# A nanobody against a Planctomycetota carrier domain

The target, from a carrier domain-containing protein of a Planctomycetota bacterium: MSQAIPDVVYAALAAQLGIPAADLVRRQDDGLDRLGLDSHGLMRVLLDVERALGLPSLDLDDAALESPATLVAGVAAVARGP

The starting nanobody: QVQLVESGGGLVQAGGSLRLSCAASGSDISRRPMGWYRQAPGKQRELVAAILSRSTIRYADSVKGRFTLSRDNAKNTVYLQMNSLKPEDTAVYYCNVATRGDYWGQGTQVTVSS

Predicted complex (target, then binder):
């Protein structure tokens, strides 16, 4: 794993939203829907993060999918393993 | 390469039910996000229901409580159970799996008459 988890998540979000990663960090508590990420875009983000981190799966609960901050935390929890 | 085949569409009266199927081949979709979309004539394609993870399914507000998305991993198939159908549900329904290239099926027509 060559990149820090927040960097990977924010890069994936930025790519889907067309919003610079620095702006997303400042808005990390905003809802993903409020930031303009629909479920299709979220599916793409999850795929990109899974691939970038070399994870076998990325099975997050609904609470993890609420904001950039919760997404970072959820991905970090999965990456630590069981 | 993933191949998706939608089925289960048809003509139904308002208040009726249909069950759509999306059978996948060429890849195991059990771990992949996927969604059902619909497109009515003259409108943009809209998301109806999505499996984002094993534990997370989201629905468009217009279909919550009426549509149920499920997955049968043994058959590599997802289903959309559509109950209490309304004329505004009339559309071509597509399934999509989030893989490389944003892969789509050919669609299945649902027509709800009043």
């Amino acid at each position: 794993m060559s990149q820090a988890i927040p960097d990977v998540v924010y890069a994936a979000l930025a790519a889907q939203l067309g919003i610079p990663a620095a702006d997303l960090v400042r808005r990390q508590d905003d809802g993903l829907d409020r930031l303009g990420l629909d479920s299709h875009g979220l599916m793409r983000v999850l795929l990109d993060v899974e691939r970038a981190l070399g994870l076998p799966s990325l099975d997050l609960d609904d609470a993890a999918l609420e904001s950039p901050a919760t997404l970072v935390a959820g991905v970090a929890a999965v990456a630590r393993g069981p | 390469q993933v191949q998706l085949v939608e089925s289960g569409g048809g003509l139904v009266q308002a208040g009726g039910s249909l069950r759509l199927s999306c059978a996948a081949s060429g890849s195991d979709i059990s771990r992949r996000p996927m969604g059902w979309y619909r497109q009515a004539p003259g409108k943009q394609r809209e998301l109806v229901a999505a499996i984002l993870s094993r534990s997370t399914i989201r629905y468009a507000d217009s279909v919550k409580g009426r549509f149920t998305l499920s997955r049968d991993n043994a058959k590599n198939t997802v289903y959309l159970q559509m109950n209490s159908l309304k004329p505004e549900d009339t559309a071509v329904y597509y399934c999509n799996v989030a893989t490389r290239g944003d892969y789509w099926g050919q669609g299945t027509q649902v027509t709800v008459s009043s």

The site pairs a helical face of the target, where Met43 and several leucines lie among Ser39, His40 and Arg44, with an acidic loop bearing Asp59, Leu60, Asp61 and Asp62, followed by helical Leu65. The nanobody meets the helical face with CDR1, CDR3 and part of its framework, while CDR2 reaches from Met43 to the loop. Numbering is sequential along each chain and follows no antibody scheme, and every swap is in the binder.

All structures and statements about binding here come from computer predictions, not measurements.

## CDR3 and the helical face

G101F, in CDR3, is predicted to strengthen binding. Gly101 only grazes the target's Arg44, whereas the phenyl ring lies against target His40, Met43, Arg44 and Leu47. It plausibly covers greasy surface that glycine leaves bare. The gain comes even though binder Ser53 loses its hydrogen bond to target Asp59, while binder Ser55 finds one to target Asp62. This mutant becomes the running best.

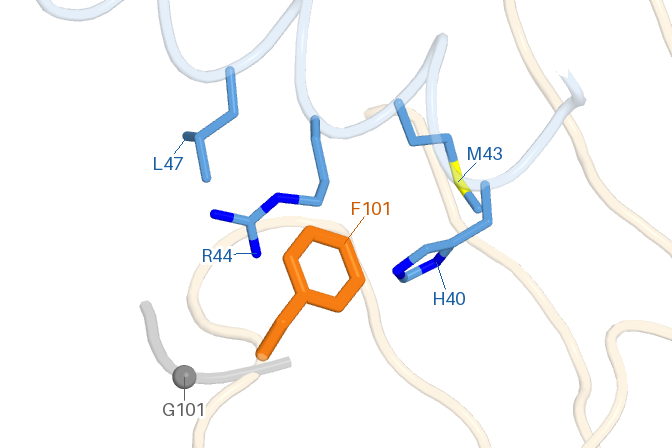
G101F beside target His40, Met43, Arg44 and Leu47, with the old side chain gray, the new one orange and target residues blue. Throughout, dashed lines are the polar contacts of just the one model drawn; a bond that most other predictions lack is treated as absent in the text.

## CDR2 and its neighbors

S53R+R58Q+F101L is computed to be unfavorable. In the running best, Ser53 rests on the target's Leu65, Arg58 lies loosely near target Ser39 and Leu65, and Phe101 covers the helical face. The mutant has no reliable placement on the target, so the added bulk at 53, the lost charge at 58 and the lost ring at 101 cannot be judged separately.

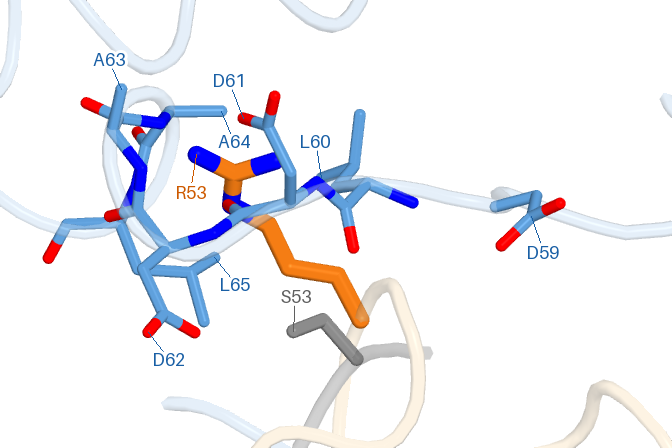
S53R, laid onto the earlier pose, with target residues Asp59 through Leu65.

With G35V+S55Q, predicted binding is much weaker. Gly35 of CDR1 just reaches the target's Met43, and Ser55 hydrogen-bonds to target Asp62. Valine may crowd the first spot and glutamine may be too long for the second, but the modelled complex is too uncertain to tell.

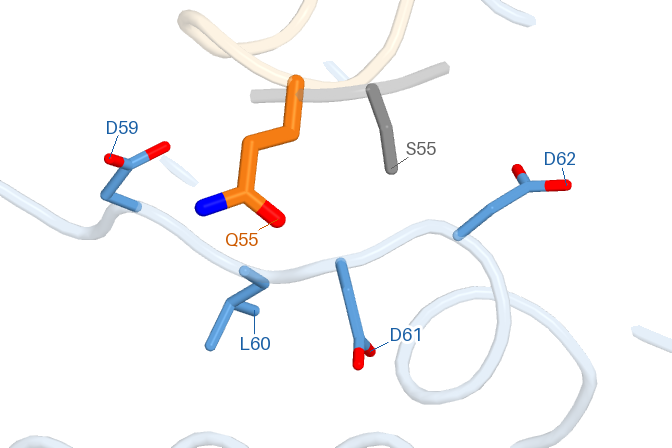
S55Q near target Asp59, Leu60, Asp61 and Asp62.

L52R brings a large predicted loss. Leu52 sits against the target's Ser39 and Met43, and with arginine no convincing binding geometry emerges. A long, charged side chain is probably costly to bury in this mostly hydrophobic patch.

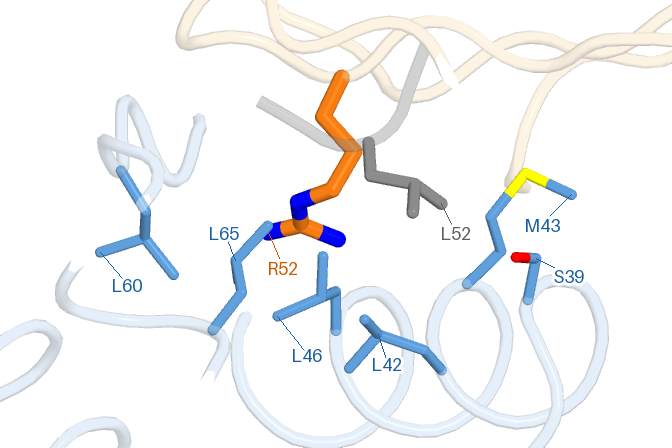
L52R, laid onto the earlier pose, among target Ser39, Leu42, Met43, Leu46, Leu60 and Leu65.

R54Y is predicted to weaken binding. Arg54 both leans on the target's Asp59 and forms a salt bridge with it, and tyrosine keeps only the first of these contacts. Binder Ser55 also loses its hydrogen bond to target Asp62. A positive charge appears to suit this acidic edge better than a neutral ring.

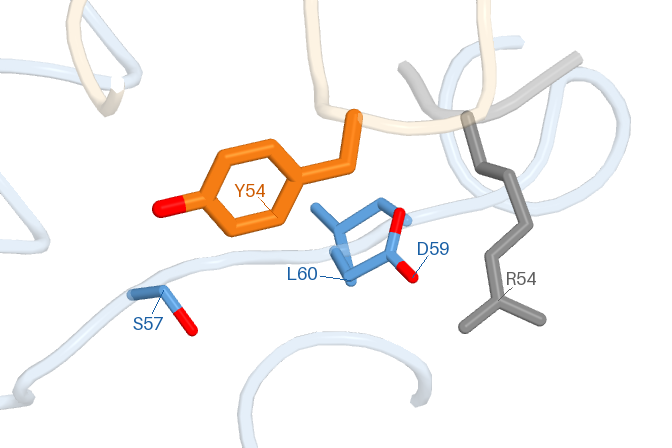
R54Y beside target Ser57, Asp59 and Leu60.

G35A+S55Q+T56R is computed to be strongly unfavorable. It alters Gly35, near the target's Met43, and both Ser55 and Thr56, which hydrogen-bond to target Asp62. Arginine might seem a natural partner for the acidic loop, yet the mutant cannot be placed with confidence. This mutant and G35V+S55Q share both Gln55 and an enlarged residue 35, so neither change is singled out.

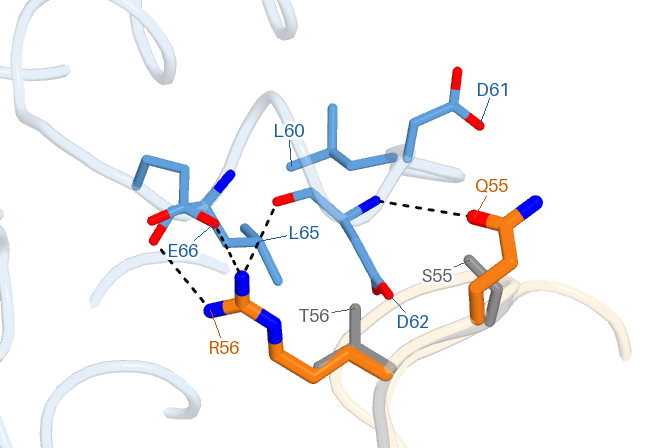
T56R and S55Q near target Leu60, Asp61, Asp62, Leu65 and Glu66.

## Around Met43 and Leu60

L52I gives a predicted loss. Isoleucine keeps leucine's contacts with the target's Ser39 and Met43 and adds Leu42 and Leu65, and binder Asp102 gains a salt bridge to target Arg44. However, the binder's framework Leu47 leaves target Ser39 and Met43, and binder Thr56 loses its backbone hydrogen bond to target Asp62. These losses may outweigh the better reach at 52. The running best is still G101F alone.

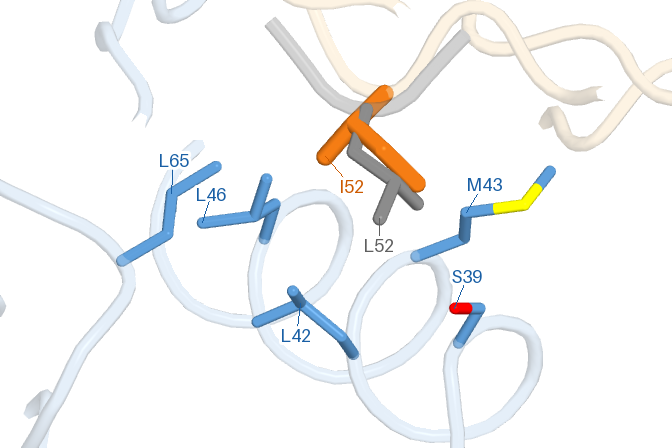
L52I among target Ser39, Leu42, Met43, Leu46 and Leu65.

For P33S+L52I+A98V, predicted binding is stronger. Ser33 of CDR1 keeps proline's contact with the target's Met43, and Ile52 trades target Ser39 for Leu42 while staying on Met43. In CDR3, Ala98 only skims target Met43 and Leu47, but valine settles against both and against Arg44. The binder shifts, bringing its Ala50 onto Met43 and restoring the hydrogen bond from its Ser53 to target Asp59.

Because L52I alone is unfavorable in the prediction, the gain seems to need one or both companions, perhaps through a closer fit around the methionine. All three swaps enter the running best.

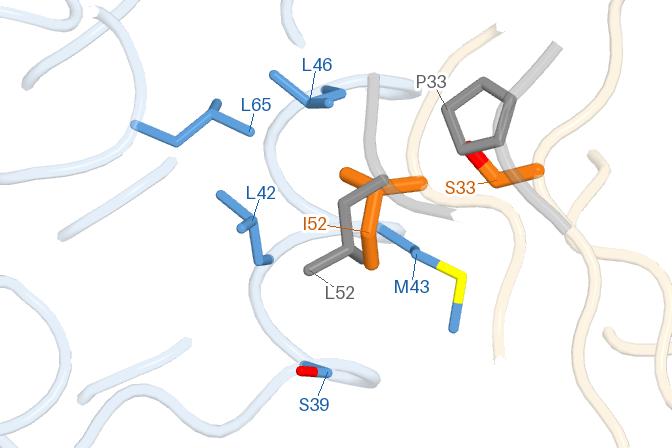
L52I and P33S with target Ser39, Leu42, Met43, Leu46 and Leu65.

S53T yields a predicted gain. Ser53 hydrogen-bonds to the target's Asp59 and to the backbone of Leu60. Threonine gives up the Asp59 bond, though it still touches that residue, keeps the backbone bond and adds close contact with Leu60. Nearby, binder Thr56 gains a hydrogen bond to the backbone of target Asp62. The extra methyl group likely suits a spot where polar backbone borders hydrophobic side chains. Thr53 is carried forward.

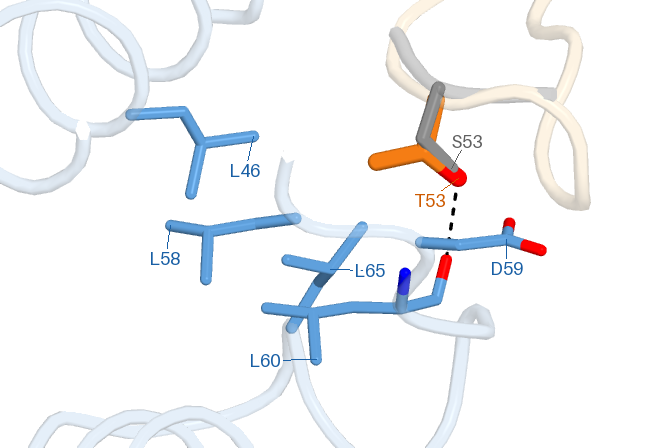
S53T with target Leu46, Leu58, Asp59, Leu60 and Leu65.

I52L+R54P+T56W is predicted to weaken binding sharply. Before the swaps, Ile52 lies on the target's Leu42 and Met43, Arg54 brushes Asp59, and Thr56 bonds to the backbone of Leu60 and Asp62. Afterward, no dependable arrangement is found. Proline could distort CDR2 and tryptophan could overfill its place, but neither is tested alone.

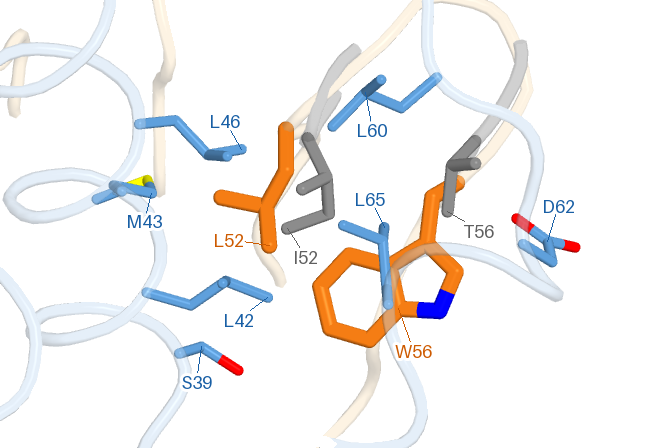
T56W and I52L with target Leu42, Met43, Leu60, Asp62 and Leu65.

I52L by itself is computed to be unfavorable. Leucine stays on the target's Met43 but exchanges Leu42 for Leu65, and binder Val98 loses touch with target Leu47. Leucine is thus preferred in the earlier design and isoleucine in this one. Which shape fits seems to depend on the neighboring residues and on how the binder sits.

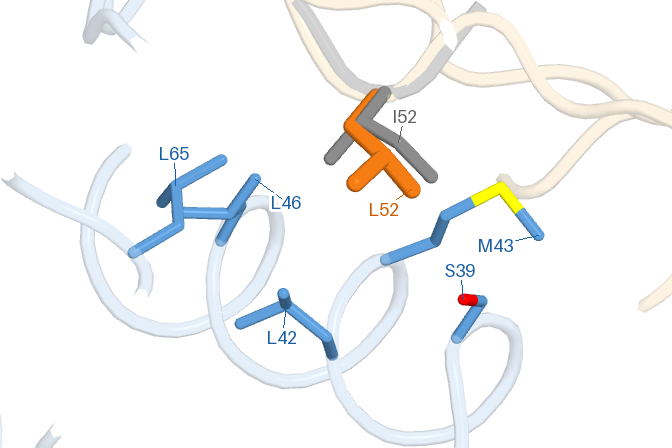
I52L among target Ser39, Leu42, Met43, Leu46 and Leu65.

A large predicted loss follows A50T+I51L+R58E. Ala50 rests on the target's Met43, Ile51 is at its fringe, and Arg58 now forms a salt bridge with target Asp62. Glutamate would turn that attraction into repulsion, a plausible cause, although with three swaps and no trustworthy model of the complex it remains a guess.

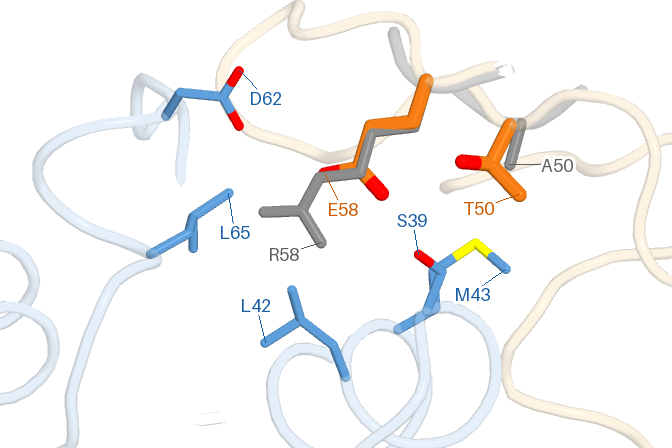
R58E and A50T, laid onto the earlier pose, with target Ser39, Leu42, Met43, Asp62 and Leu65.

T53R makes predicted binding far weaker. Threonine nestles against the target's Asp59 and Leu60 and bonds to the Leu60 backbone, while the arginine mutant finds no settled position. Despite the acids nearby, this spot seems to have room only for a small side chain, which would also fit the predicted loss with S53R+R58Q+F101L.

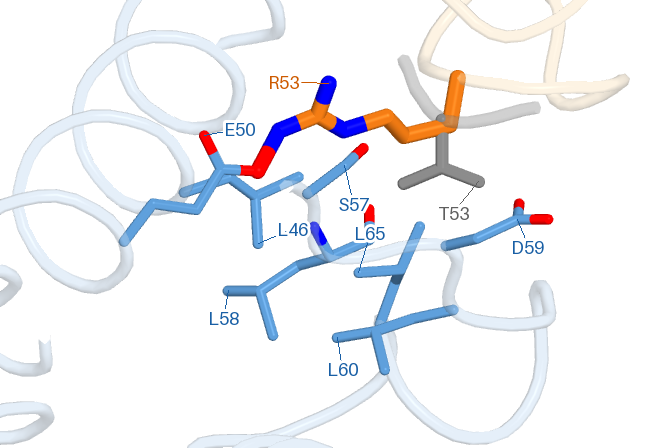
T53R with target Leu46, Glu50, Asp59, Leu60 and Leu65.

R32K+S33L+R58L is computed to be very unfavorable. It changes two arginines that form salt bridges, Arg32 with the target's Glu50 and Arg58 with its Asp62, and enlarges Ser33 beside target Met43. Lysine keeps the charge at 32, but leucine removes it at 58. The prediction leaves the binding mode unresolved, and the cause with it.

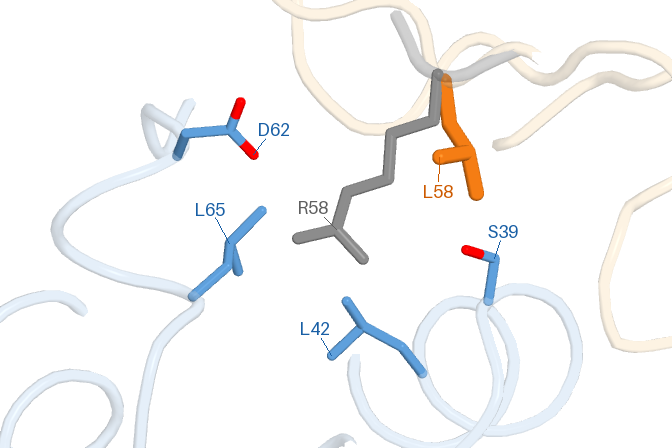
R58L, laid onto the earlier pose, with target Ser39, Leu42, Asp62 and Leu65.

I52N+R58Y also gives a large predicted loss, again without a credible docked structure. Asparagine puts a polar amide where isoleucine meets the target's Leu42 and Met43, and tyrosine cannot replace arginine's salt bridge to target Asp62. Either could account for the result. The running best remains the design that gained Thr53.

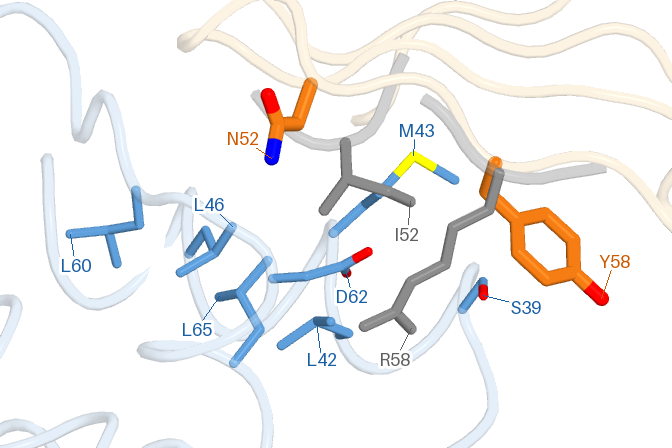
I52N and R58Y, laid onto the earlier pose, with target Leu42, Met43, Leu60, Asp62 and Leu65.

## The acidic loop and the rim

I51Q+T56V is predicted to strengthen binding. Residue 51 makes only glancing contact with the target's Met43, before and after. Valine, shaped like threonine but without the hydroxyl, gives up the hydrogen bonds to the backbone of target Leu60 and Asp62 and instead fits against Asp61, Asp62 and Leu65. Meanwhile, the backbone of binder Arg54 bonds to target Asp59, and binder Ser55 bonds to the Leu60 backbone.

The neighbors thus appear to take over the polar work. The visible changes center on 56, but a contribution from Gln51 cannot be excluded, and both swaps join the running best.

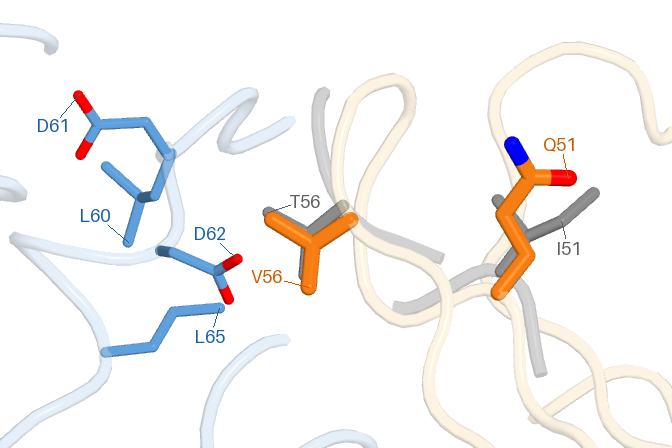
T56V and I51Q with target Leu60, Asp61, Asp62 and Leu65.

Predicted binding falls steeply with S33Y+A50P+V56I. Tyr33 extends from the target's Met43 to Leu46 and Leu47 and hydrogen-bonds to its Glu50. Pro50 adds target Ser39 to its Met43 contact, while Ile56 keeps target Asp61 and Asp62 but loses Leu65. Crucially, perhaps, binder Thr53 and Ser55 both lose their bonds to the target's Leu60 backbone, and Ser55 its bond to Asp59. New contact on the helical face seems not to repay a loosened hold on the loop.

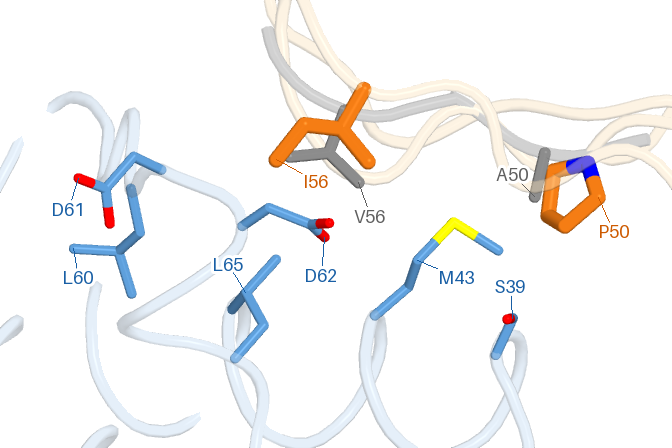
V56I and A50P with target Ser39, Met43, Leu60, Asp61, Asp62 and Leu65.

R31F leaves predicted binding essentially unchanged. Arg31 of CDR1 only skirts the target's Pro56 and Ser57, and phenylalanine merely grazes Ser57. This rim position probably buries too little for its chemistry to matter much. The running best keeps arginine.

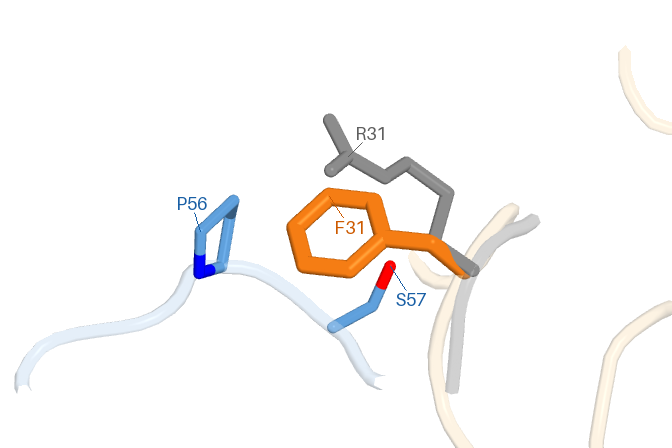
R31F near target Pro56 and Ser57.

D102N, in CDR3, is computed to be strongly unfavorable. Asp102 has no consistent contact with the target in the running best, yet the asparagine mutant cannot be docked reliably. The contacts do not explain this. The charge might support the shape of CDR3 or attract the target's Arg44 from a distance.

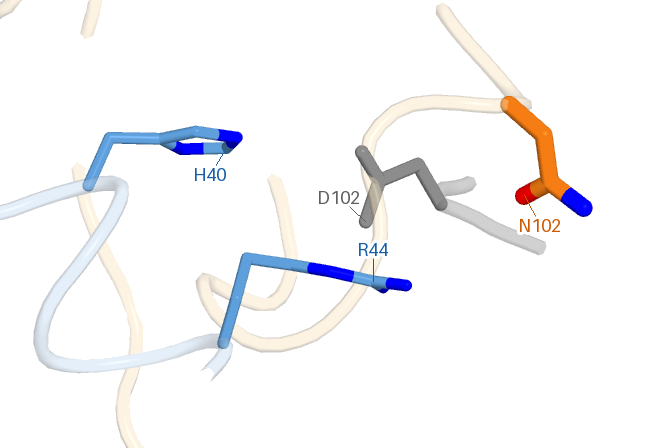
D102N, laid onto the earlier pose, near target His40 and Arg44.

## The whole interface

The best design overall carries P33S+I51Q+L52I+S53T+T56V+A98V+G101F. Its predicted binding is much stronger than that of the starting nanobody, and its interface is modelled with confidence.

Its sequence: QVQLVESGGGLVQAGGSLRLSCAASGSDISRRSMGWYRQAPGKQRELVAAQITRSVIRYADSVKGRFTLSRDNAKNTVYLQMNSLKPEDTAVYYCNVVTRFDYWGQGTQVTVSS

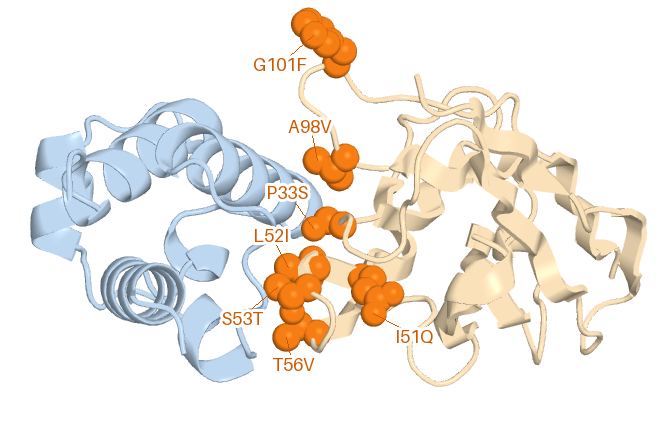
The final complex, with the target pale blue, the binder pale orange and side chains that differ from the start as orange spheres.

On the helical face, the predictions favor compact side chains around the target's Met43. Binder Ser33, Ala50, Ile52 and Val98 surround it, with Ile52 also reaching target Leu42. In the binder's framework, Tyr37 hydrogen-bonds to target His40 and Leu47 touches Ser39. In CDR3, the Thr99 backbone bonds to target Arg44, and Arg100 lies against the like-charged target Arg51, a pairing no mutant tests. Phenylalanine is favored over glycine at 101, although it is not among the final model's main contacts.

Along the acidic loop, the predictions favor short CDR2 side chains and hydrogen bonds involving the backbone. Binder Thr53 and Ser55 hold the target's Leu60 backbone, the main chain of Arg54 and Ser55 engages target Asp59, and Val56 covers target Asp61, Asp62 and Leu65. Arg58 supplies a salt bridge to target Asp62, and every mutant that replaces it fares worse, though always alongside other swaps.

The predictions disfavor arginine at binder positions 52 and 53, tyrosine for Arg54 and asparagine for Asp102. Combinations that enlarge residue 33, 35, 55 or 56 also fare badly, with the individual causes unresolved. Overall, they favor a snug hydrophobic fit around the target's Met43 that leaves CDR2 able to keep its hydrogen bonds to the loop.